The target is a TNase-like domain-containing protein from Chloroflexota.

Target sequence: MYTYKASVIRVVDGDTVYVDVDLGFYLRQVMKLRLKGINTPEIRGPERPEGLKAKQFVEKTLAQCPAVVVKTDKIGKYGRYVAEVWYLPGSDDPQAILTQGQNLNQVLLEQGLARPLD

Starting minibinder sequence: SKAARRRIIYKLLIKVIDGVTTAKDPADFKKIFAELEKVKNPAAKELAEALKPFKKKVEDELKALGGDVSKLDSSEIENALVAIAFKVANQ

Backbone model:
């Protein structure tokens, strides 16, 4: 399990996000994250209206966040990092985000914007 | 600041990606990059310059595809655009 402070580059859809990860030692890395354990509707094809709702929710939520905390343990399918994303609106402090923030993966489930992925 | 500069570059990147993914013809592609070059910001100029080889690569591919934008691999283009912007943002 690896925990990183990151900033959001782009929300691709409700369960896929590019982040700019702070690795320490003046090193940074792009990670394309797949949100662990959930599935949001596709933004292409017949699911597009519901997929856009999930995407827009993530965009609005993370736009309030100067930083997020990313928890990963391994690279998932198609070279993406399978991850949980923690956020606390207005905060860039990893300690505050982890202790006072919310898990985006769980928030999407609670909002009915994602379904559990087995 | 470095954080502010990164935010500007990623906002510009989002506009470029959105333009690329909604483009319907080769003129739409040219417009996206032309609009980036008009942005009066040093970070925008750096990003536009860094994107030139990739812009040319996509234009050549599109020409080979007879101008059919739907045959471009938008995921591959997005990954490349993100990688280029990340390098500019953190140099």
């Amino acid at each position: 399990m690896y925990t990183y402070k990151a900033s959001v580059i782009r929300v691709v859809d409700g369960d896929t996000v590019y982040v700019d990860v702070d690795l320490g030692f003046y090193l940074r890395q792009v990670m394309k994250l797949r949100l662990k354990g959930i599935n949001t509707p596709e933004i292409r094809g017949p699911e597009r209206p519901e997929g856009l709702k999930a995407k827009q929710f993530v965009e609005k939520t993370l736009a309030q966040c100067p930083a997020v905390v990313v928890k990963t343990d391994k690279i998932g399918k198609y070279g993406r990092y399978v991850a949980e994303v923690w956020y606390l609106p207005g905060s860039d402090d990893p300690q505050a985000i982890l202790t006072q923030g919310q898990n985006l993966n769980q928030v999407l489930l609670e909002q009915g914007l994602a379904r559990p992925l087995d | 600041s470095k954080a502010a500069r990164r935010r500007i570059i990623y906002k510009l990147l989002i506009k470029v990606i959105d333009g690329v993914t909604t483009a319907k013809d080769p003129a739409d592609f040219k417009k996206i990059f032309a609009e980036l070059e008009k942005v009066k910001n040093p970070a925008a100029k750096e990003l536009a310059e860094a994107l030139k080889p990739f812009k040319k690569k996509v234009e050549d591919e599109l020409k080979a595809l007879g101008g059919d934008v739907s045959k471009l691999d938008s995921s591959e283009i997005e990954n490349a655009l993100v990688a280029i912007a990340f390098k500019v943002a953190n140099q």

All structures and binding outcomes here are computed predictions, and none comes from an experiment.

## Variant 1: N79D

The binder's N79, on helix 4, forms a hydrogen bond with Y18 on a strand of the target. What happens when N79D replaces its amide with a carboxylate?

Result: Predicted affinity rises over the starting design, and N79D is carried forward. D79 keeps the hydrogen bond and adds a salt bridge to the target's K32. The gain probably comes from placing a negative charge beside that lysine with little change in shape.

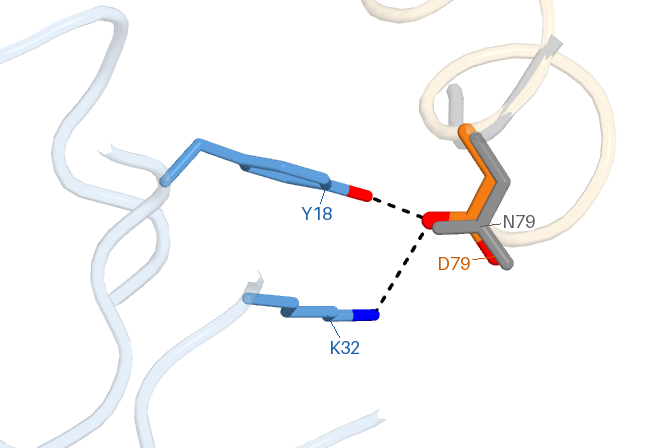
N79D beside target residues Y18 and K32, with the old side chain in gray, the new one in orange and the target's residues in blue. In every panel, a dashed line is a polar contact in that particular model; only those that persist from model to model count as bonds in the text.

## Variant 2: F86V

Further along helix 4, F86 rests against the target's strand residues D20, R28, Q29 and V30. How does a smaller hydrophobic side chain fare in F86V?

Result: The variant is far less likely to bind, by the model, than the best design so far, so F86 stays. No reliable bound structure emerges, but valine is plausibly too short to cover the surface under the ring.

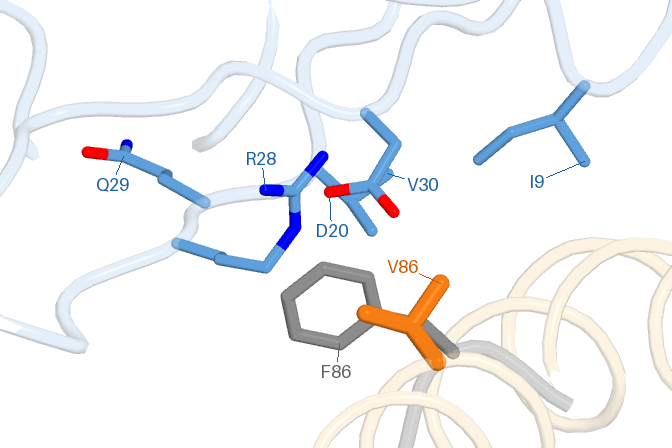
F86V with target residues I9, D20, R28, Q29 and V30.

## Variant 3: E78W + N90D

On helix 4, E78 lies against the target's R10 and Y18 and forms a salt bridge with R10, while N90 hydrogen-bonds to the target's D20. What does E78W + N90D do?

Result: The predicted effect is strongly negative, and neither substitution is kept. The model cannot place the binder with confidence. Tryptophan cannot form the salt bridge, and D90 would bring a negative charge toward the target's D20, so either change could be responsible.

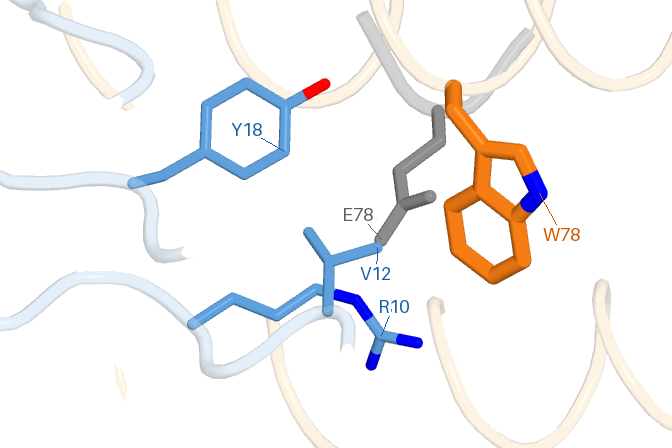
E78W, with the variant laid onto the earlier design's pose, near target residues R10, V12 and Y18.

## Variant 4: F86Q

The target patch beneath the binder's F86 includes polar D20, R28 and Q29 as well as V30. How does it respond to the polar side chain of F86Q?

Result: Predicted affinity falls steeply, and F86 is retained. The binding arrangement becomes uncertain. A flexible amide is probably a poor stand-in for a broad ring, which can pack against the carbon atoms even of polar residues.

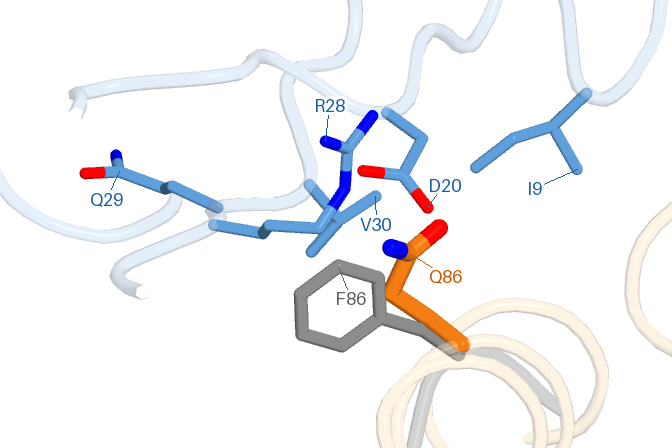
F86Q, overlaid on the earlier design's pose, with target residues I9, D20, R28, Q29 and V30.

## Variant 5: D79Y

The binder's D79 has a hydrogen bond to the target's Y18 and a salt bridge to its K32. What follows when D79Y puts an aromatic ring here?

Result: By the model, this variant is less likely to bind, and D79 remains. Y79 leans on the target's Y18 but makes neither polar interaction, suggesting that the packing does not repay their loss.

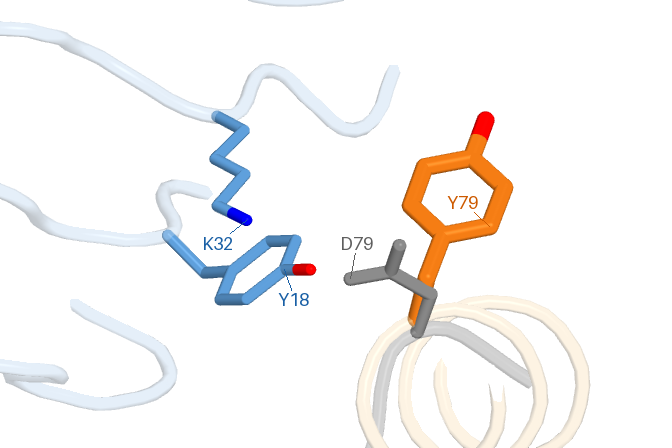
D79Y beside target residues Y18 and K32.

## Variant 6: F86Y

F86Y adds a hydroxyl to the binder ring that covers the target's D20, R28, Q29 and V30. What difference does that make?

Result: The predicted effect is large and negative, so phenylalanine stays. There is no dependable structure of the complex to explain it. The hydroxyl may crowd the target or become buried without a hydrogen-bond partner.

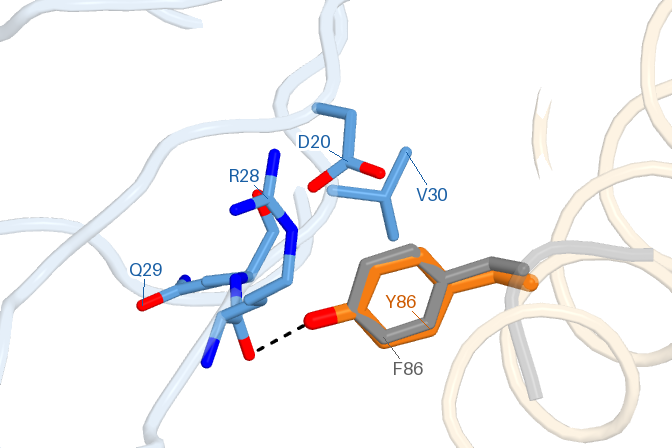
F86Y with target residues D20, R28, Q29 and V30.

## Variant 7: I14V + S74Y

On helix 1 of the binder, I14 only grazes the target's I9, and on helix 4, S74 has no consistent partner. What comes of shrinking one and enlarging the other in I14V + S74Y?

Result: The variant is more likely to bind, by the model, and becomes the best design so far. V14 packs against the target's R10, while Y74 brushes R44 in a target loop. Either contact could help, and this comparison cannot divide the credit.

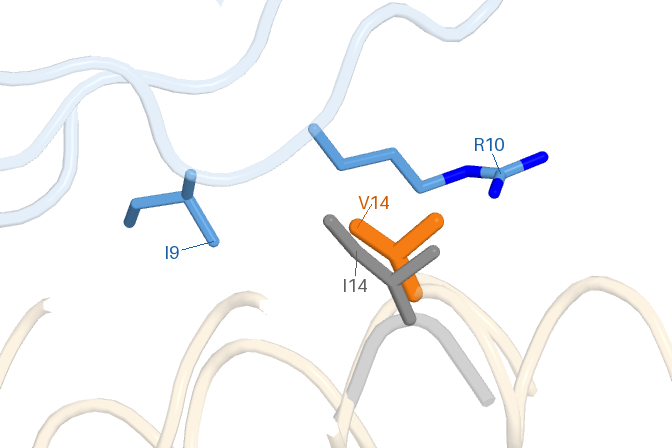
I14V near target residues I9 and R10.

## Variant 8: S75K + N90D

On helix 4, S75 lightly contacts the target's K32, and N90 hydrogen-bonds to the target's D20. What happens when S75K + N90D gives both positions a charge?

Result: Predicted affinity falls sharply, and both substitutions are dropped. K75 finds no lasting contact, while D90 loses the hydrogen bond and just reaches the target's R28. Each new charge may be repelled by the old residue's partner. N90D has now appeared in two poorly ranked variants, but never alone, so its share is unresolved.

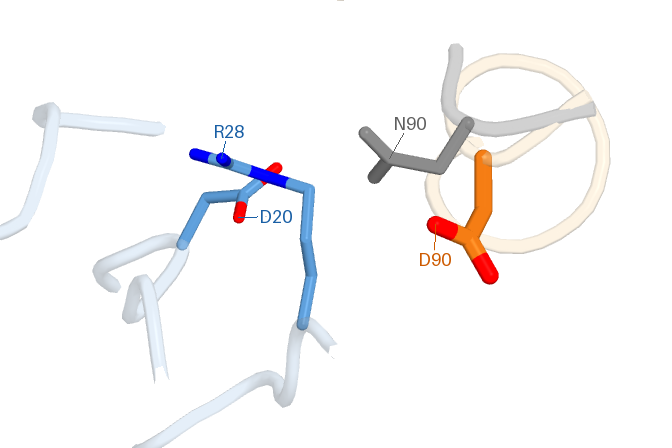
N90D near target residues D20 and R28.

## Variant 9: I17E

I17, on helix 1, sits against the target's positively charged R10. How does the design respond when I17E supplies the opposite charge?

Result: The predicted effect is negative, and the substitution is set aside. E17 packs against R10 and forms a salt bridge with it, but the binder's E78 loses its packing on that arginine, and the binder's D18 now lies near the target's like-charged E59. These costs may outweigh the new bridge.

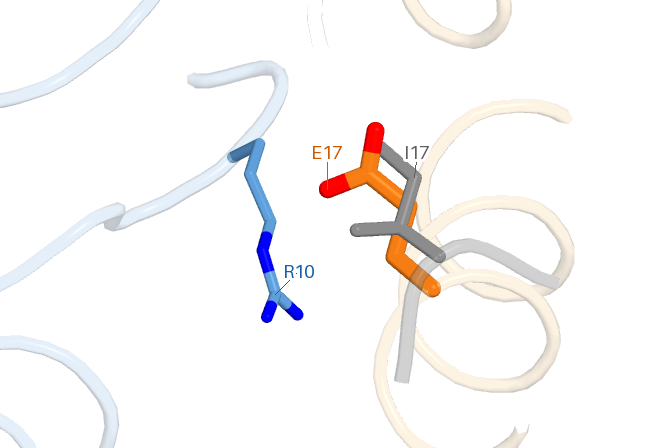
I17E beside target residue R10.

## Variant 10: F86T

F86T puts a short, branched side chain with a hydroxyl where the binder's ring meets the target's D20, R28, Q29 and V30. Which way does the prediction move?

Result: Binding is much less likely, by the model, and F86 is kept. The binder has no well-defined position on the target. Like valine, threonine probably leaves much of the patch uncovered.

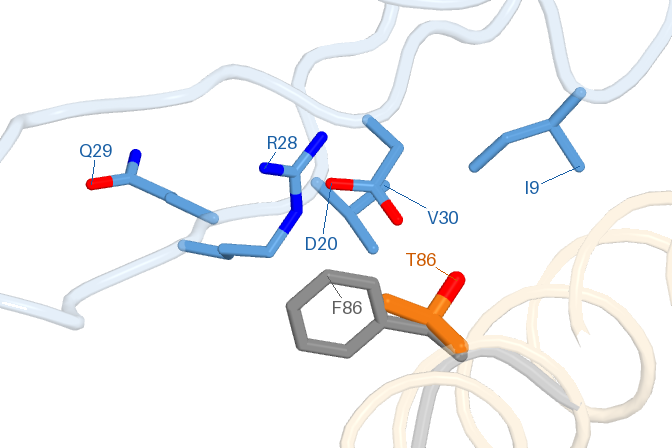
F86T, superimposed on the earlier design's pose, with target residues I9, D20, R28, Q29 and V30.

## Variant 11: I17G

In the best design so far, I17 still packs against the target's R10. What happens when I17G removes the side chain?

Result: Predicted affinity rises greatly, and I17G joins N79D, I14V and S74Y. Both G17 and V14 now make backbone hydrogen bonds with R10. The binder's D18 gains a salt bridge to the target's K55, though it also nears the negative E59 on the same target helix. Glycine usually destabilizes a helix, but here it seems to make room for R10 to reach the binder's backbone, room that isoleucine and glutamate would fill.

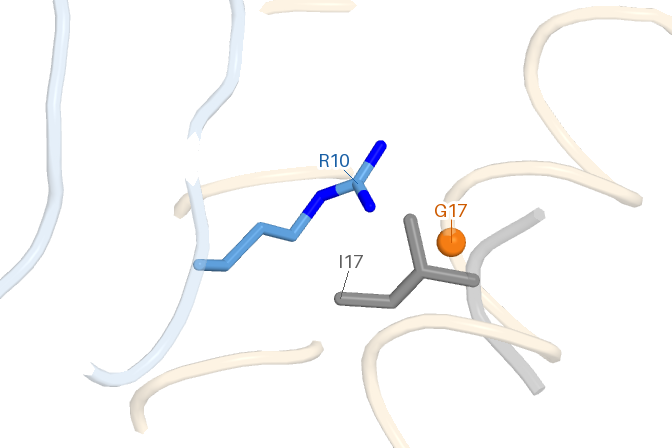
I17G beside target residue R10.

## Variant 12: D18I

D18, on helix 1, now forms salt bridges with the target's R10 and K55 while sitting close to its E59. What is the net effect of going hydrophobic with D18I?

Result: The predicted effect is strongly negative, and D18 stays. I18 makes only slight contact with R10, the binder's V14 and G17 lose their backbone hydrogen bonds to it, and V14 loses its packing too. A new salt bridge from the binder's R6 to the target's D20 does not compensate. Aspartate appears to hold the target's R10 in place for its other partners.

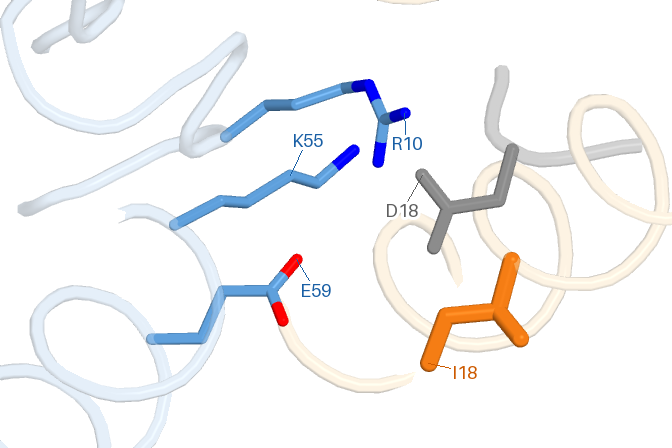
D18I with target residues R10, K55 and E59.

## Variant 13: F86L

Leucine is large and hydrophobic but has no ring. How does F86L fare where the binder's F86 spans the target's D20, R28, Q29 and V30?

Result: Predicted affinity falls a long way, leaving F86 in place. Of that patch, L86 packs only against V30. The binder's R6, Y10 and V14 also lose packing against the target's R28, D20 and R10, respectively, although E78 gains contact with the target's V12. The flat ring may help seat helix 1 as well as its own helix.

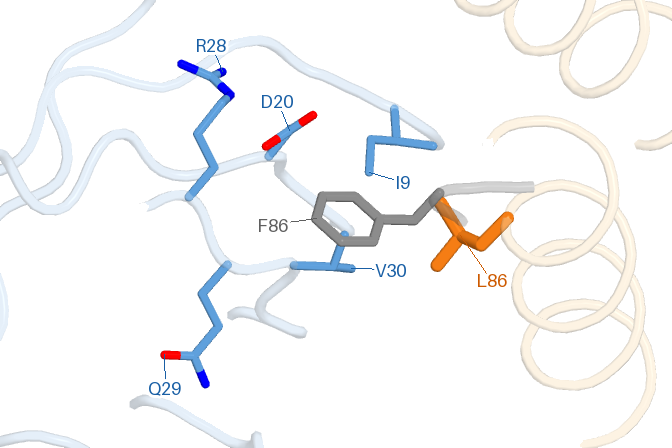
F86L with target residues I9, D20, R28, Q29 and V30.

## Variant 14: D18Q

The binder's D18 pairs with the target's R10 and K55, with the like-charged E59 nearby. What does a polar but neutral side chain do in D18Q?

Result: This variant is far less likely to bind, by the model, and is not kept. Q18 merely skims R10 and E59. The binder's V14 loses its packing and backbone hydrogen bond with R10, and its T21 loses a backbone hydrogen bond with the target's R44. Together with D18I, this suggests that the position needs its negative charge.

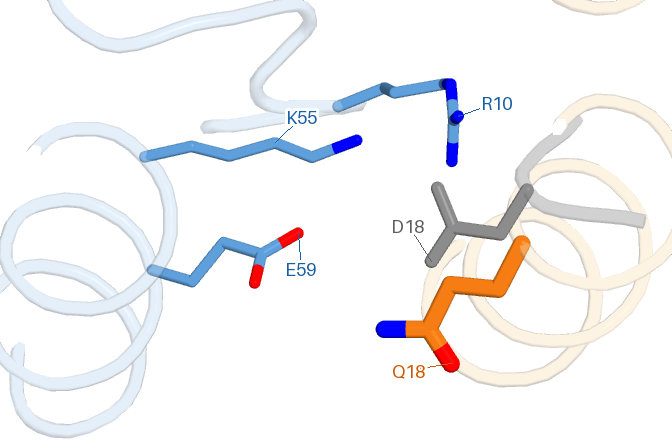
D18Q with target residues R10, K55 and E59.

## Variant 15: D79V

The binder's D79 now engages the target's Y18 through backbone and side-chain hydrogen bonds, and its K32 through a salt bridge. What does D79V bring?

Result: A large fall in predicted affinity keeps D79 in the design. V79 hardly reaches Y18. On helix 1, V14's packing and G17's hydrogen bond with the target's R10 disappear, as does D18's bridge to the target's K55. The binder's R6 gains a salt bridge to the target's D20, and its R7 meets the target's P66, suggesting that the binder shifts without its polar anchor.

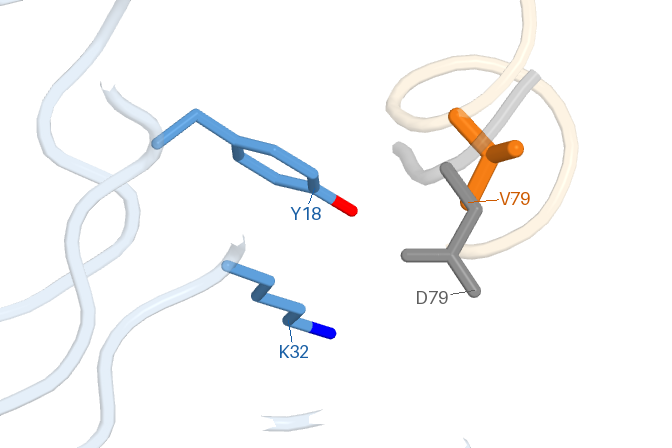
D79V beside target residues Y18 and K32.

## Variant 16: V14I

The binder's V14 packs against the target's R10 and makes a backbone hydrogen bond with it. What happens when V14I restores the starting residue, one carbon larger?

Result: The predicted effect is negative, so V14 stays. I14 keeps the hydrogen bond but loses the packing, probably because it fits less well beside the arginine. This isolates a benefit of valine in the present design, while Y74's own contribution remains untested.

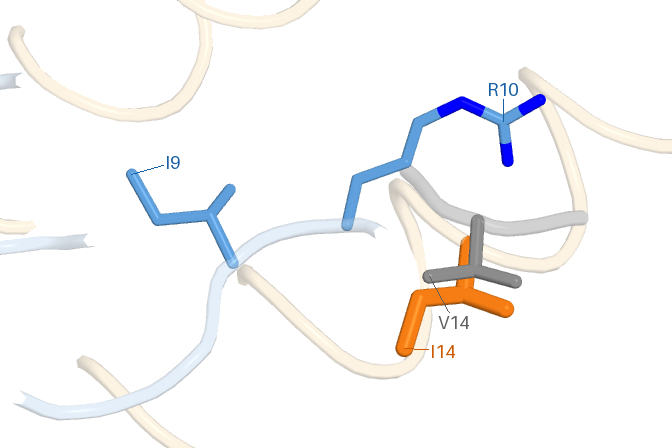
V14I near target residues I9 and R10.

## What the predictions favor

The best design overall is variant 11, which carries I14V + I17G + S74Y + N79D. Its predicted affinity is far above that of the starting design, and its interface is modelled with confidence.

Final sequence: SKAARRRIIYKLLVKVGDGVTTAKDPADFKKIFAELEKVKNPAAKELAEALKPFKKKVEDELKALGGDVSKLDYSEIEDALVAIAFKVANQ

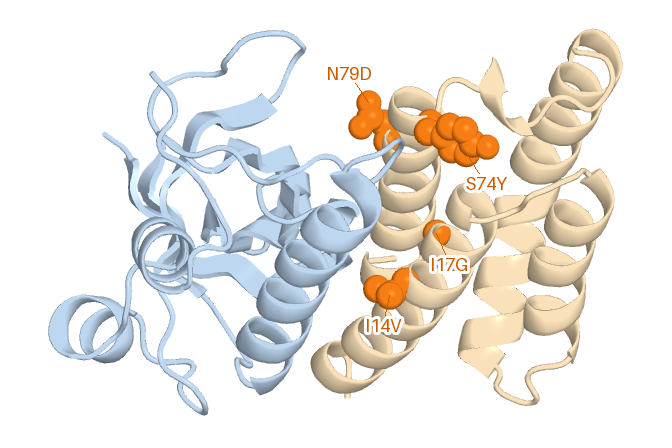
The whole final complex, with the target in pale blue, the binder in pale orange and the side chains that differ from the start as orange spheres.

On helix 1, the predictions favor a close fit around the target's R10: valine at 14 for packing, glycine at 17 for access to the backbone, and aspartate at 18 to pair with the target's R10 and K55. The binder's Y10, never varied, contacts the target's I9 and D20.

On helix 4, they favor phenylalanine at 86 over the target's D20, R28, Q29 and V30, and aspartate at 79 facing its Y18 and K32. The binder's Y74, S75, E78, V82 and N90 also line the interface, though none is tested alone.

The predictions argue against smaller, polar or hydroxyl-bearing replacements for the binder's F86, uncharged residues at 18 or 79, and the pairs E78W + N90D and S75K + N90D. They also disfavor isoleucine or glutamate at 17, where space for the target's arginine appears to be worth more than an added salt bridge.